# Editing a minibinder against a DUF3991 protein

How can a small protein grip a surface that mixes greasy side chains, charges and exposed backbone? Nonpolar groups need snug packing, while polar groups need partners to replace the water they lose. Here a 66-residue minibinder meets that problem on a bacterial DUF3991 domain-containing protein. All structures and binding outcomes here are computed, not measured.

Target sequence: MEIAKETDLPDLLESLGYQVRRVGSYHTTKEMDSLRIKNRRTWFRYSEGVGGDAITFLQRFCGKSFPEAVEYLLDYHGWARDSPAPQKSVPSKGQDRQKDEPPPPFALPLPNTDQRRVFAYLQKRGIAPQVIRGFIQAGLLYEDAEHHNCVFVGRNRSGTPVFASKRGTYDRSGPGFKGDVTGSDKNTAFRLPCRPELNAVLVFEAPIDLMSYCTLHRQVTSNAVALCGLHEGALDTYLRENPQLRHIVLCLDADEPGQSAVERLRAKYEAAGYMVQSRTPPCGKDWNEYLQQRGPIRERGDLRQTVTR

Starting binder: MSRLRGMSRKELLDVGSYLFAVHIPPDDPDPIDFVKLDDDDLIELLAEKFSDENVDDYFRQLRRMR

Predicted complex (target, then binder):
Amino acid sequence: MEIAKETDLPDLLESLGYQVRRVGSYHTTKEMDSLRIKNRRTWFRYSEGVGGDAITFLQRFCGKSFPEAVEYLLDYHGWARDSPAPQKSVPSKGQDRQKDEPPPPFALPLPNTDQRRVFAYLQKRGIAPQVIRGFIQAGLLYEDAEHHNCVFVGRNRSGTPVFASKRGTYDRSGPGFKGDVTGSDKNTAFRLPCRPELNAVLVFEAPIDLMSYCTLHRQVTSNAVALCGLHEGALDTYLRENPQLRHIVLCLDADEPGQSAVERLRAKYEAAGYMVQSRTPPCGKDWNEYLQQRGPIRERGDLRQTVTR
Amino acid sequence: MSRLRGMSRKELLDVGSYLFAVHIPPDDPDPIDFVKLDDDDLIELLAEKFSDENVDDYFRQLRRMR
């Protein structure tokens, strides 16, 4: 419980990719407009009649078990050595939880017959159509049939789907989901297949940030992983699978949790013999915000230069 | 970019991979997959997009890695 009391919910939700807004003395999100965050520490969702803290948020909306949620928050805060009291249960006694029902096996959501809502949503976020088509054609992105969510697919080395992150395209089906499909392998996350000719890897927090970077550069000639969070398990896997990689470029968000993670990850990977660099967007909190601000020339002129009217 | 002349194909690709990952400007689109360029075209592209200081940084990092 202590780690939940120390967790700023607006900041945590922004780190998870939610668009947080103020509503009077509360915060809410664009994706879940019935959500109310009180005193930055507790949440309540009127549409479901439920509420809680950072732990329950991760469990309910991000598909994490209680131990996974605690581990996520420990990593988020950098408290690896001081585990919360509820984690006094025997360490590493199997990663299986026997108190709860076993989680369902991983399965991808049923795909929709077309990708129209996902395409429109990502275009509105400034992602180039050719990037969207490329990710769909590569089997890394699709629209689910039930909720019309973006489904970002993480594939292991064999090309088998083992991870999926969902993002709501919002409004008609209620607040959009944001979270991993149950049973997702977080040590794969979302990533591009490795090009063995290339000795560097770019690291992003979210798939939309990776796609924004691809839009800014038209063709990323570097390897890339989106952690879908700030835990580095997916990067560890990618590096182990690809021993030619020598350079890590941390392209995490420009906010406090992202930059705190840069410091932690730099220390870890430099100690392991990698050369670590970081790149933050020139403006905005993340690469997608930067992309949208950089947008069409008309938008750039209005934003950057006060011209006569 | 005289340092790039005479390098093997693999060495040029290693330089390119580092420079595009670390030193490309944040919004500079690159529609060319440099892995597909021959050595002369690759050297020309790197000289066009990157400074001597960028290349010196690569060699400094390489020495540190040994």

Residues cited up to 66 are the binder's, and higher numbers are the target's. Each trial edits the reference, meaning the best design so far.

## S17→Q + Q61→H

S17 packs against target L198 and hydrogen-bonds to N199 and A200, while Q61 rests on M275. Do these edits favour or disfavour binding?

They strongly disfavour predicted binding, and no reliable pose emerges. Glutamine may be too long for serine's close bonds to the target backbone, though H61 could also be responsible.

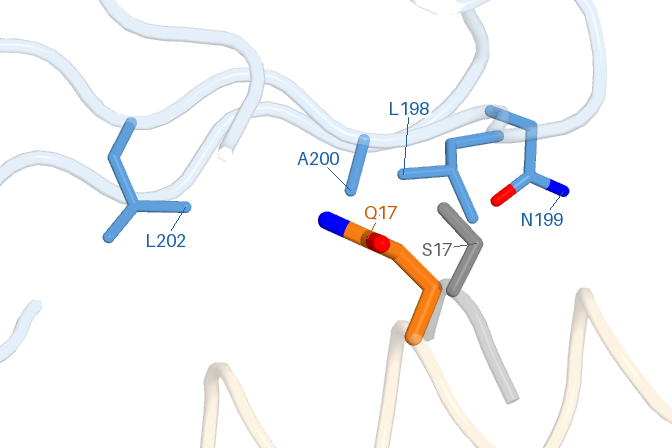
S17→Q, old side chain gray and new orange, with target L198, N199 and A200 in blue. Dashes in these pictures mark polar contacts in a single prediction; the text goes by what most predictions agree on, which may be fewer bonds.

## Y18→D + D33→A

Y18 lies against target H247, and D33 forms a salt bridge with R195. Does the variant at least match the reference?

No, it is predicted to fall far short, with no dependable placement. Removing both a packing ring and a charge pair plausibly costs too much.

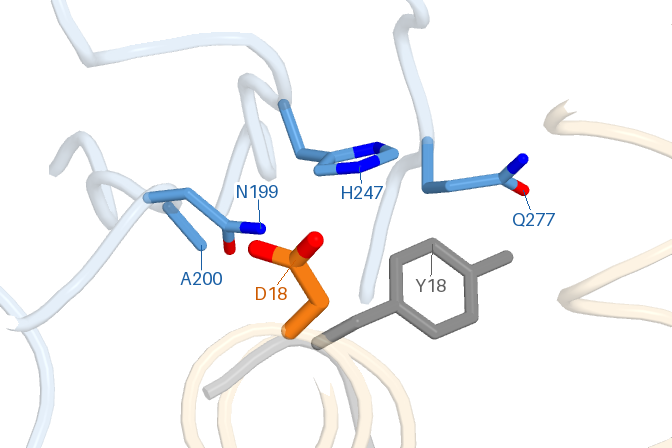
Y18→D overlaid on the earlier pose, near target H247 and Q277.

## Y18→F + Q61→R

Y18 contacts target H247, and Q61 contacts M275. Does binding go down after these edits?

Yes, predicted binding declines. F18 keeps the H247 contact and R61 hydrogen-bonds to Q277, but the binder shifts and D30 loses its backbone bond to H217. Since the ring still packs, arginine seems the likelier cause.

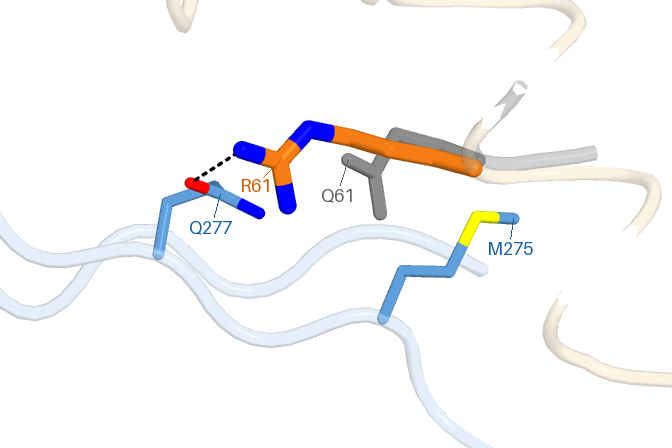
Q61→R with target M275 and Q277, the old binder overlaid on the new pose.

## I24→R + P31→G

In the binder's loop, I24 touches target H217 and bonds through its backbone to R279, while P31 has no steady partner. Does the variant bind more tightly?

Yes, it is predicted to, and it becomes the reference. R24 keeps both contacts and adds hydrogen bonds to T221 and the Q219 backbone, while G31 only grazes Q219. Arginine's long reach and hydrogen-bond donors probably suit this polar target loop, though glycine's flexibility may contribute.

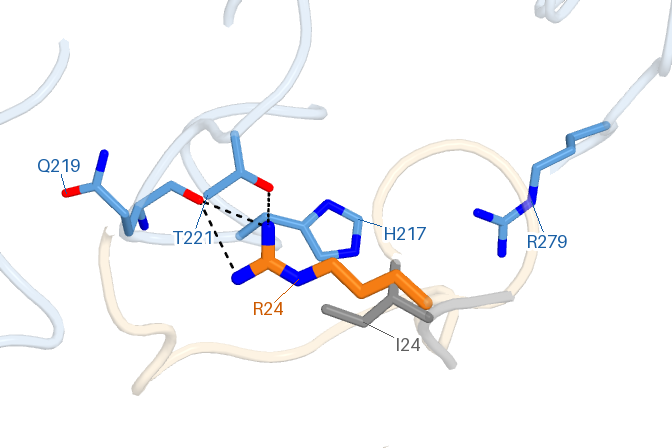
I24→R with target H217, Q219, T221 and R279, the old binder overlaid on the new pose.

## Y18→T + G31→H

Y18 leans on target H247, and G31 brushes Q219. Are these edits tolerated without loss of affinity?

No, predicted affinity drops sharply, and the pose is uncertain. Threonine probably cannot replace the ring's broad surface, and histidine may restrict the loop.

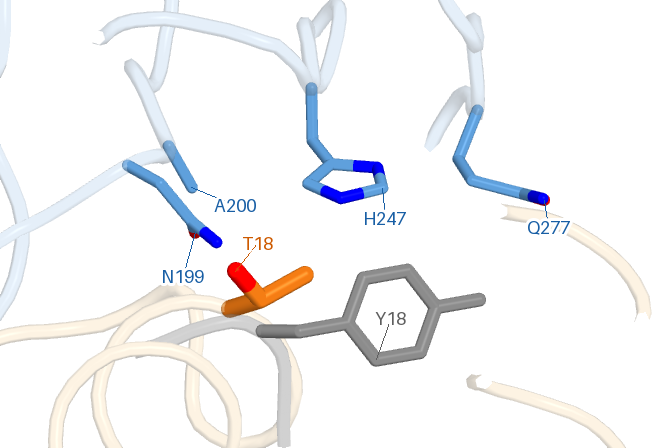
Y18→T overlaid on the earlier pose, near target N199 and H247.

## A21→Y + Y58→N

A21 lightly touches several target residues, including A200, L202 and V249, and Y58 skims H247. Is binding favoured or disfavoured?

It is predicted to be disfavoured. Y21 packs widely, including against L198 and L202, and hydrogen-bonds to S222, while N58 has no steady contact. However, R24 loses its bonds to Q219 and T221, suggesting that the new ring displaces useful interactions.

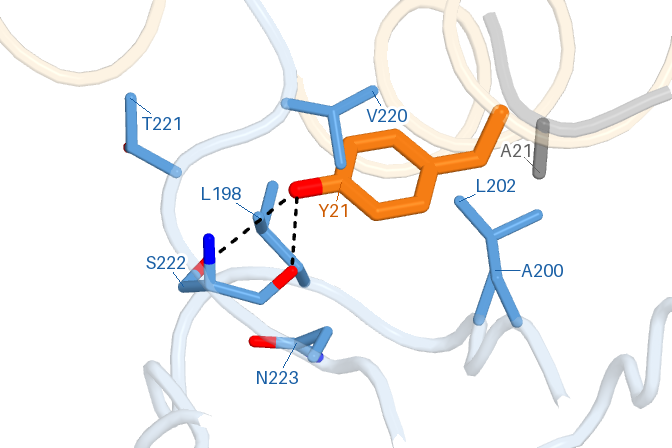
A21→Y among target L198, A200, L202 and S222.

## Y18→F + M65→R

Y18 meets target H247, while M65 lies over G273, Y274 and M275. Does this variant clear the bar set by the reference?

Yes, the prediction puts it ahead, so both edits join R24 and G31 in the reference. F18 packs against H247 and M275, and R65 keeps M275 while forming a salt bridge with E270. Binder D14 also gains contacts with R246 and H247. Because F18 earlier appeared in a losing pair, the new charge pair is an appealing explanation, but neither edit is tested alone.

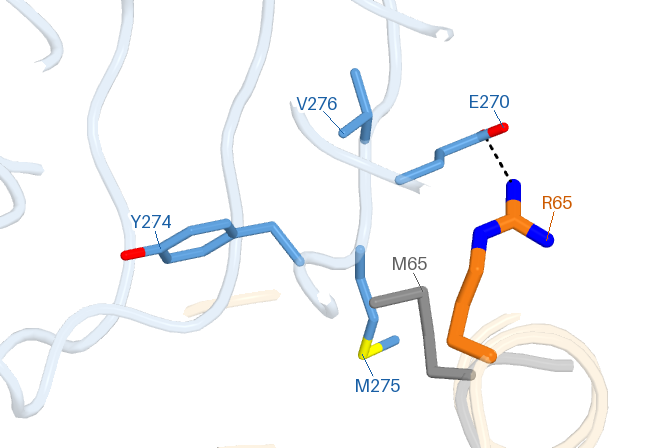
M65→R with target E270, Y274 and M275, the old binder overlaid on the new pose.

## F18→L + A21→I

F18 covers target H247 and M275, and the A21 backbone bonds to R279. Does binding fall?

Yes, computed binding falls steeply. L18 hardly reaches H247, I21 presses on L198 and L202, and the binder moves, costing D14 its bonds to R246 and H247. Losing the ring and crowding position 21 may together unseat the helix.

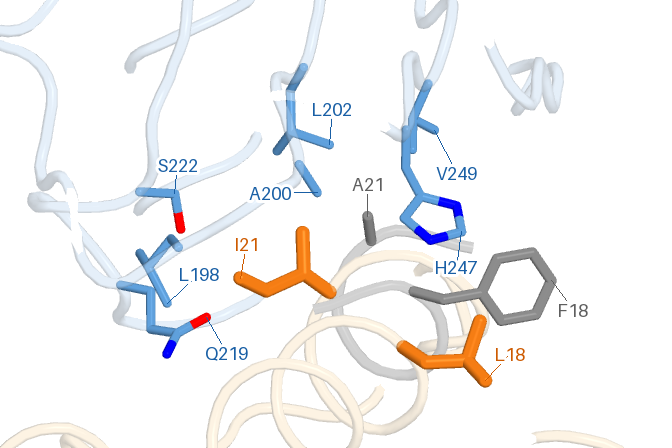
F18→L + A21→I near target L198, L202 and H247.

## R24→D + Q61→W

R24 engages target H217, Q219, T221 and R279, while Q61 touches M275 and hydrogen-bonds to Q277. Is the variant a tighter binder?

No, it is modelled as much weaker. D24 makes only glancing contacts, probably because it is short and cannot donate arginine's hydrogen bonds. W61 lies against R246, H247 and M275, perhaps displacing D14, which loses its bonds there.

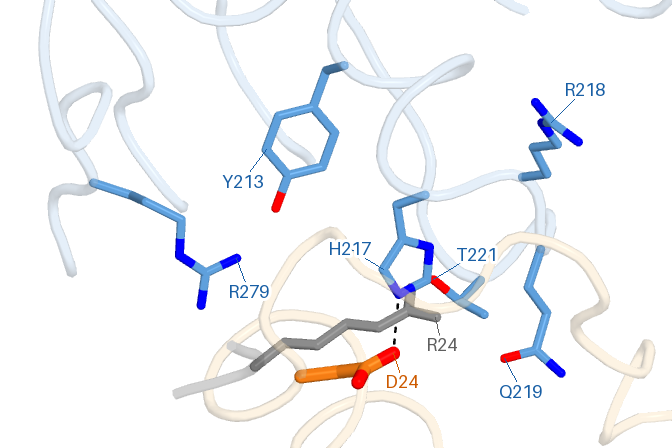
R24→D near target H217, Q219, T221 and R279.

## F18→Q + D33→Q

F18 sits on target H247 and M275, while D33 pairs with R195 and touches Q219. Does affinity survive two glutamines?

No, the predicted loss is large, and no trustworthy pose is found. Glutamine offers neither a ring nor a negative charge, and either absence could matter.

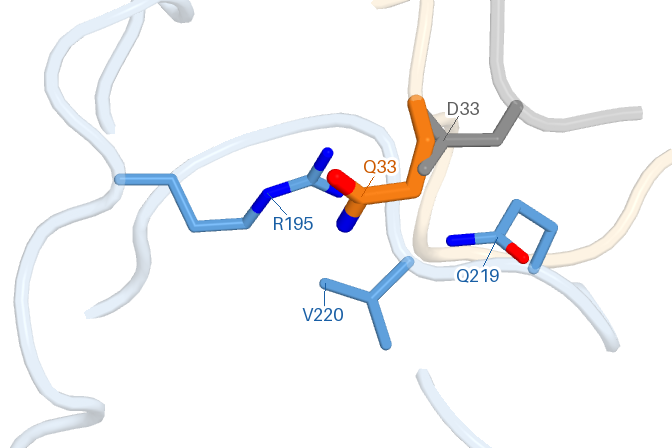
D33→Q overlaid on the earlier pose, near target R195 and Q219.

## V22→F + P29→D

V22 rests against target Q277, and P29 grazes L216 and R218. Do these edits help or hinder binding?

They greatly hinder predicted binding. F22 spreads across H247, V249, M275 and Q277, and D29 meets R218. Yet the backbone bonds from A21 to R279 and from P25 to H217 disappear. The ring may act as a wedge, or losing proline may loosen the loop.

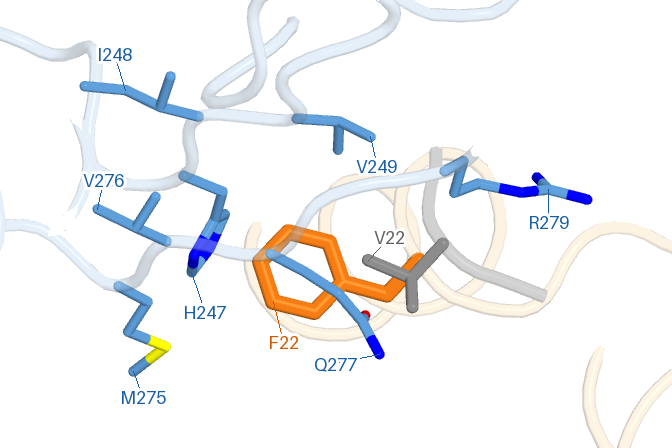
V22→F beside target H247, V249, M275 and Q277.

## D30→Y + I32→V

D30 only skims target R218 and Q219, as I32 does Q219 and T221. Is the variant at least as good as the reference?

Yes, it roughly matches it in prediction, though the reference stays. Y30 finds no steady partner and V32 keeps its light contacts, suggesting that these side chains contribute little.

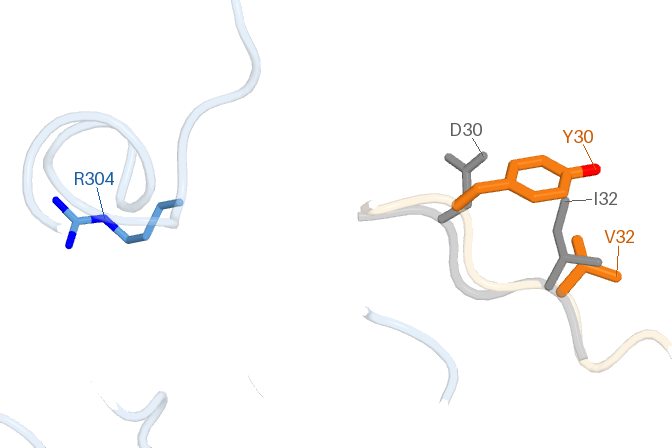
D30→Y + I32→V with target R304.

## F18→D + D33→E

F18 packs against target H247 and M275, and D33 pairs with R195. Does binding decrease?

Yes, predicted binding decreases greatly, leaving no credible pose. Glutamate preserves the charge at 33, so suspicion falls mainly on exchanging the ring for a small acid.

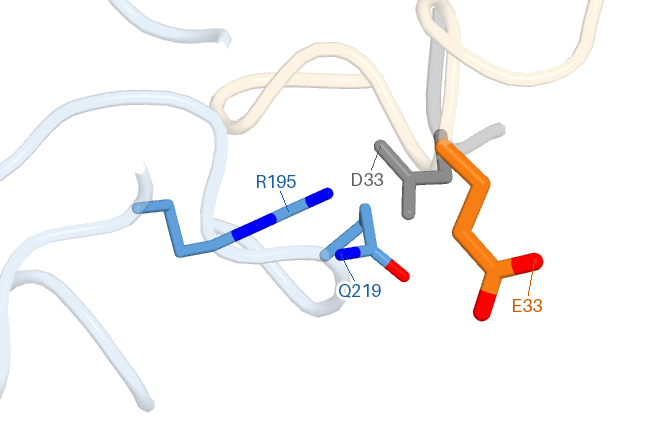
D33→E overlaid on the earlier pose, near target R195 and Q219.

## D30→F + F34→Y

D30 brushes target R218 and Q219, while F34 nestles against L198 and T221. Do these edits tighten binding?

No, modelled binding is weaker. Both positions keep similar contacts, but A21 and P25 lose their backbone bonds to the target. The local contacts do not explain why.

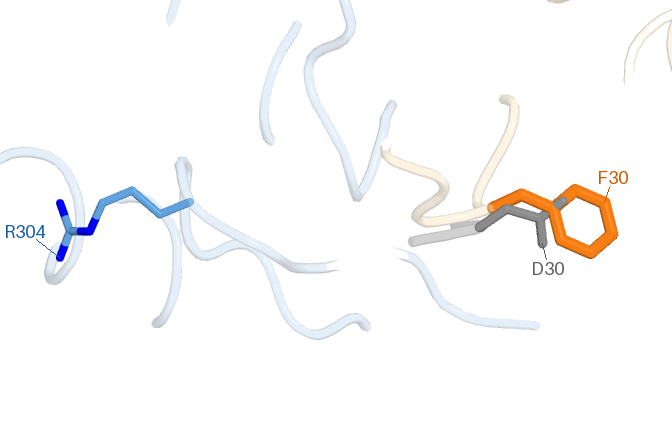
D30→F with target R304.

## The final design

The best design carries Y18→F + I24→R + P31→G + M65→R. It is predicted to bind far better than the start, with a confidently modelled interface.

Final binder: MSRLRGMSRKELLDVGSFLFAVHRPPDDPDGIDFVKLDDDDLIELLAEKFSDENVDDYFRQLRRRR

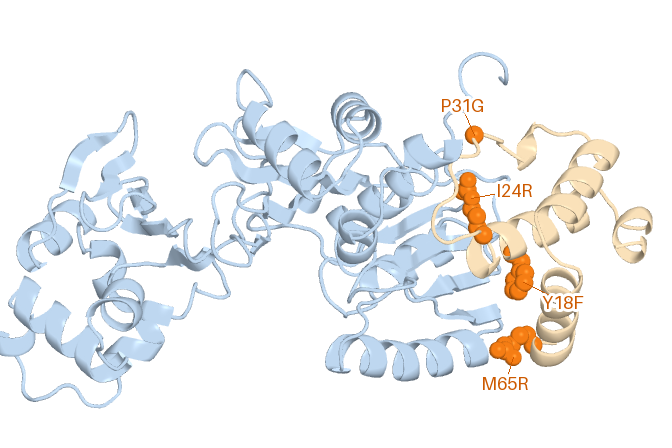
The final complex, target pale blue and binder pale orange, with side chains changed from the start as orange spheres.

## What does this target want from a binder?

The predictions favour an aromatic ring at binder position 18 against target H247 and M275, arginine at 24 bonding to Q219 and T221, and arginine at 65 beside E270. Edits always come in pairs, so these individual preferences are inferences.

Around those positions, the favoured design keeps acidic D14 and D33 facing target R246 and R195, small polar S17 at N199, Q61 at Q277, and nonpolar F34 and V35 against L198. Its loop backbone bonds to H217 and R279, while positions 30 and 32 appear more forgiving.

The predictions argue against nonaromatic residues at 18, an acid at 24, and extra bulk at 17, 21, 22 or 61. Larger side chains can add contacts while the design loses established hydrogen bonds, so a useful edit should preserve that network.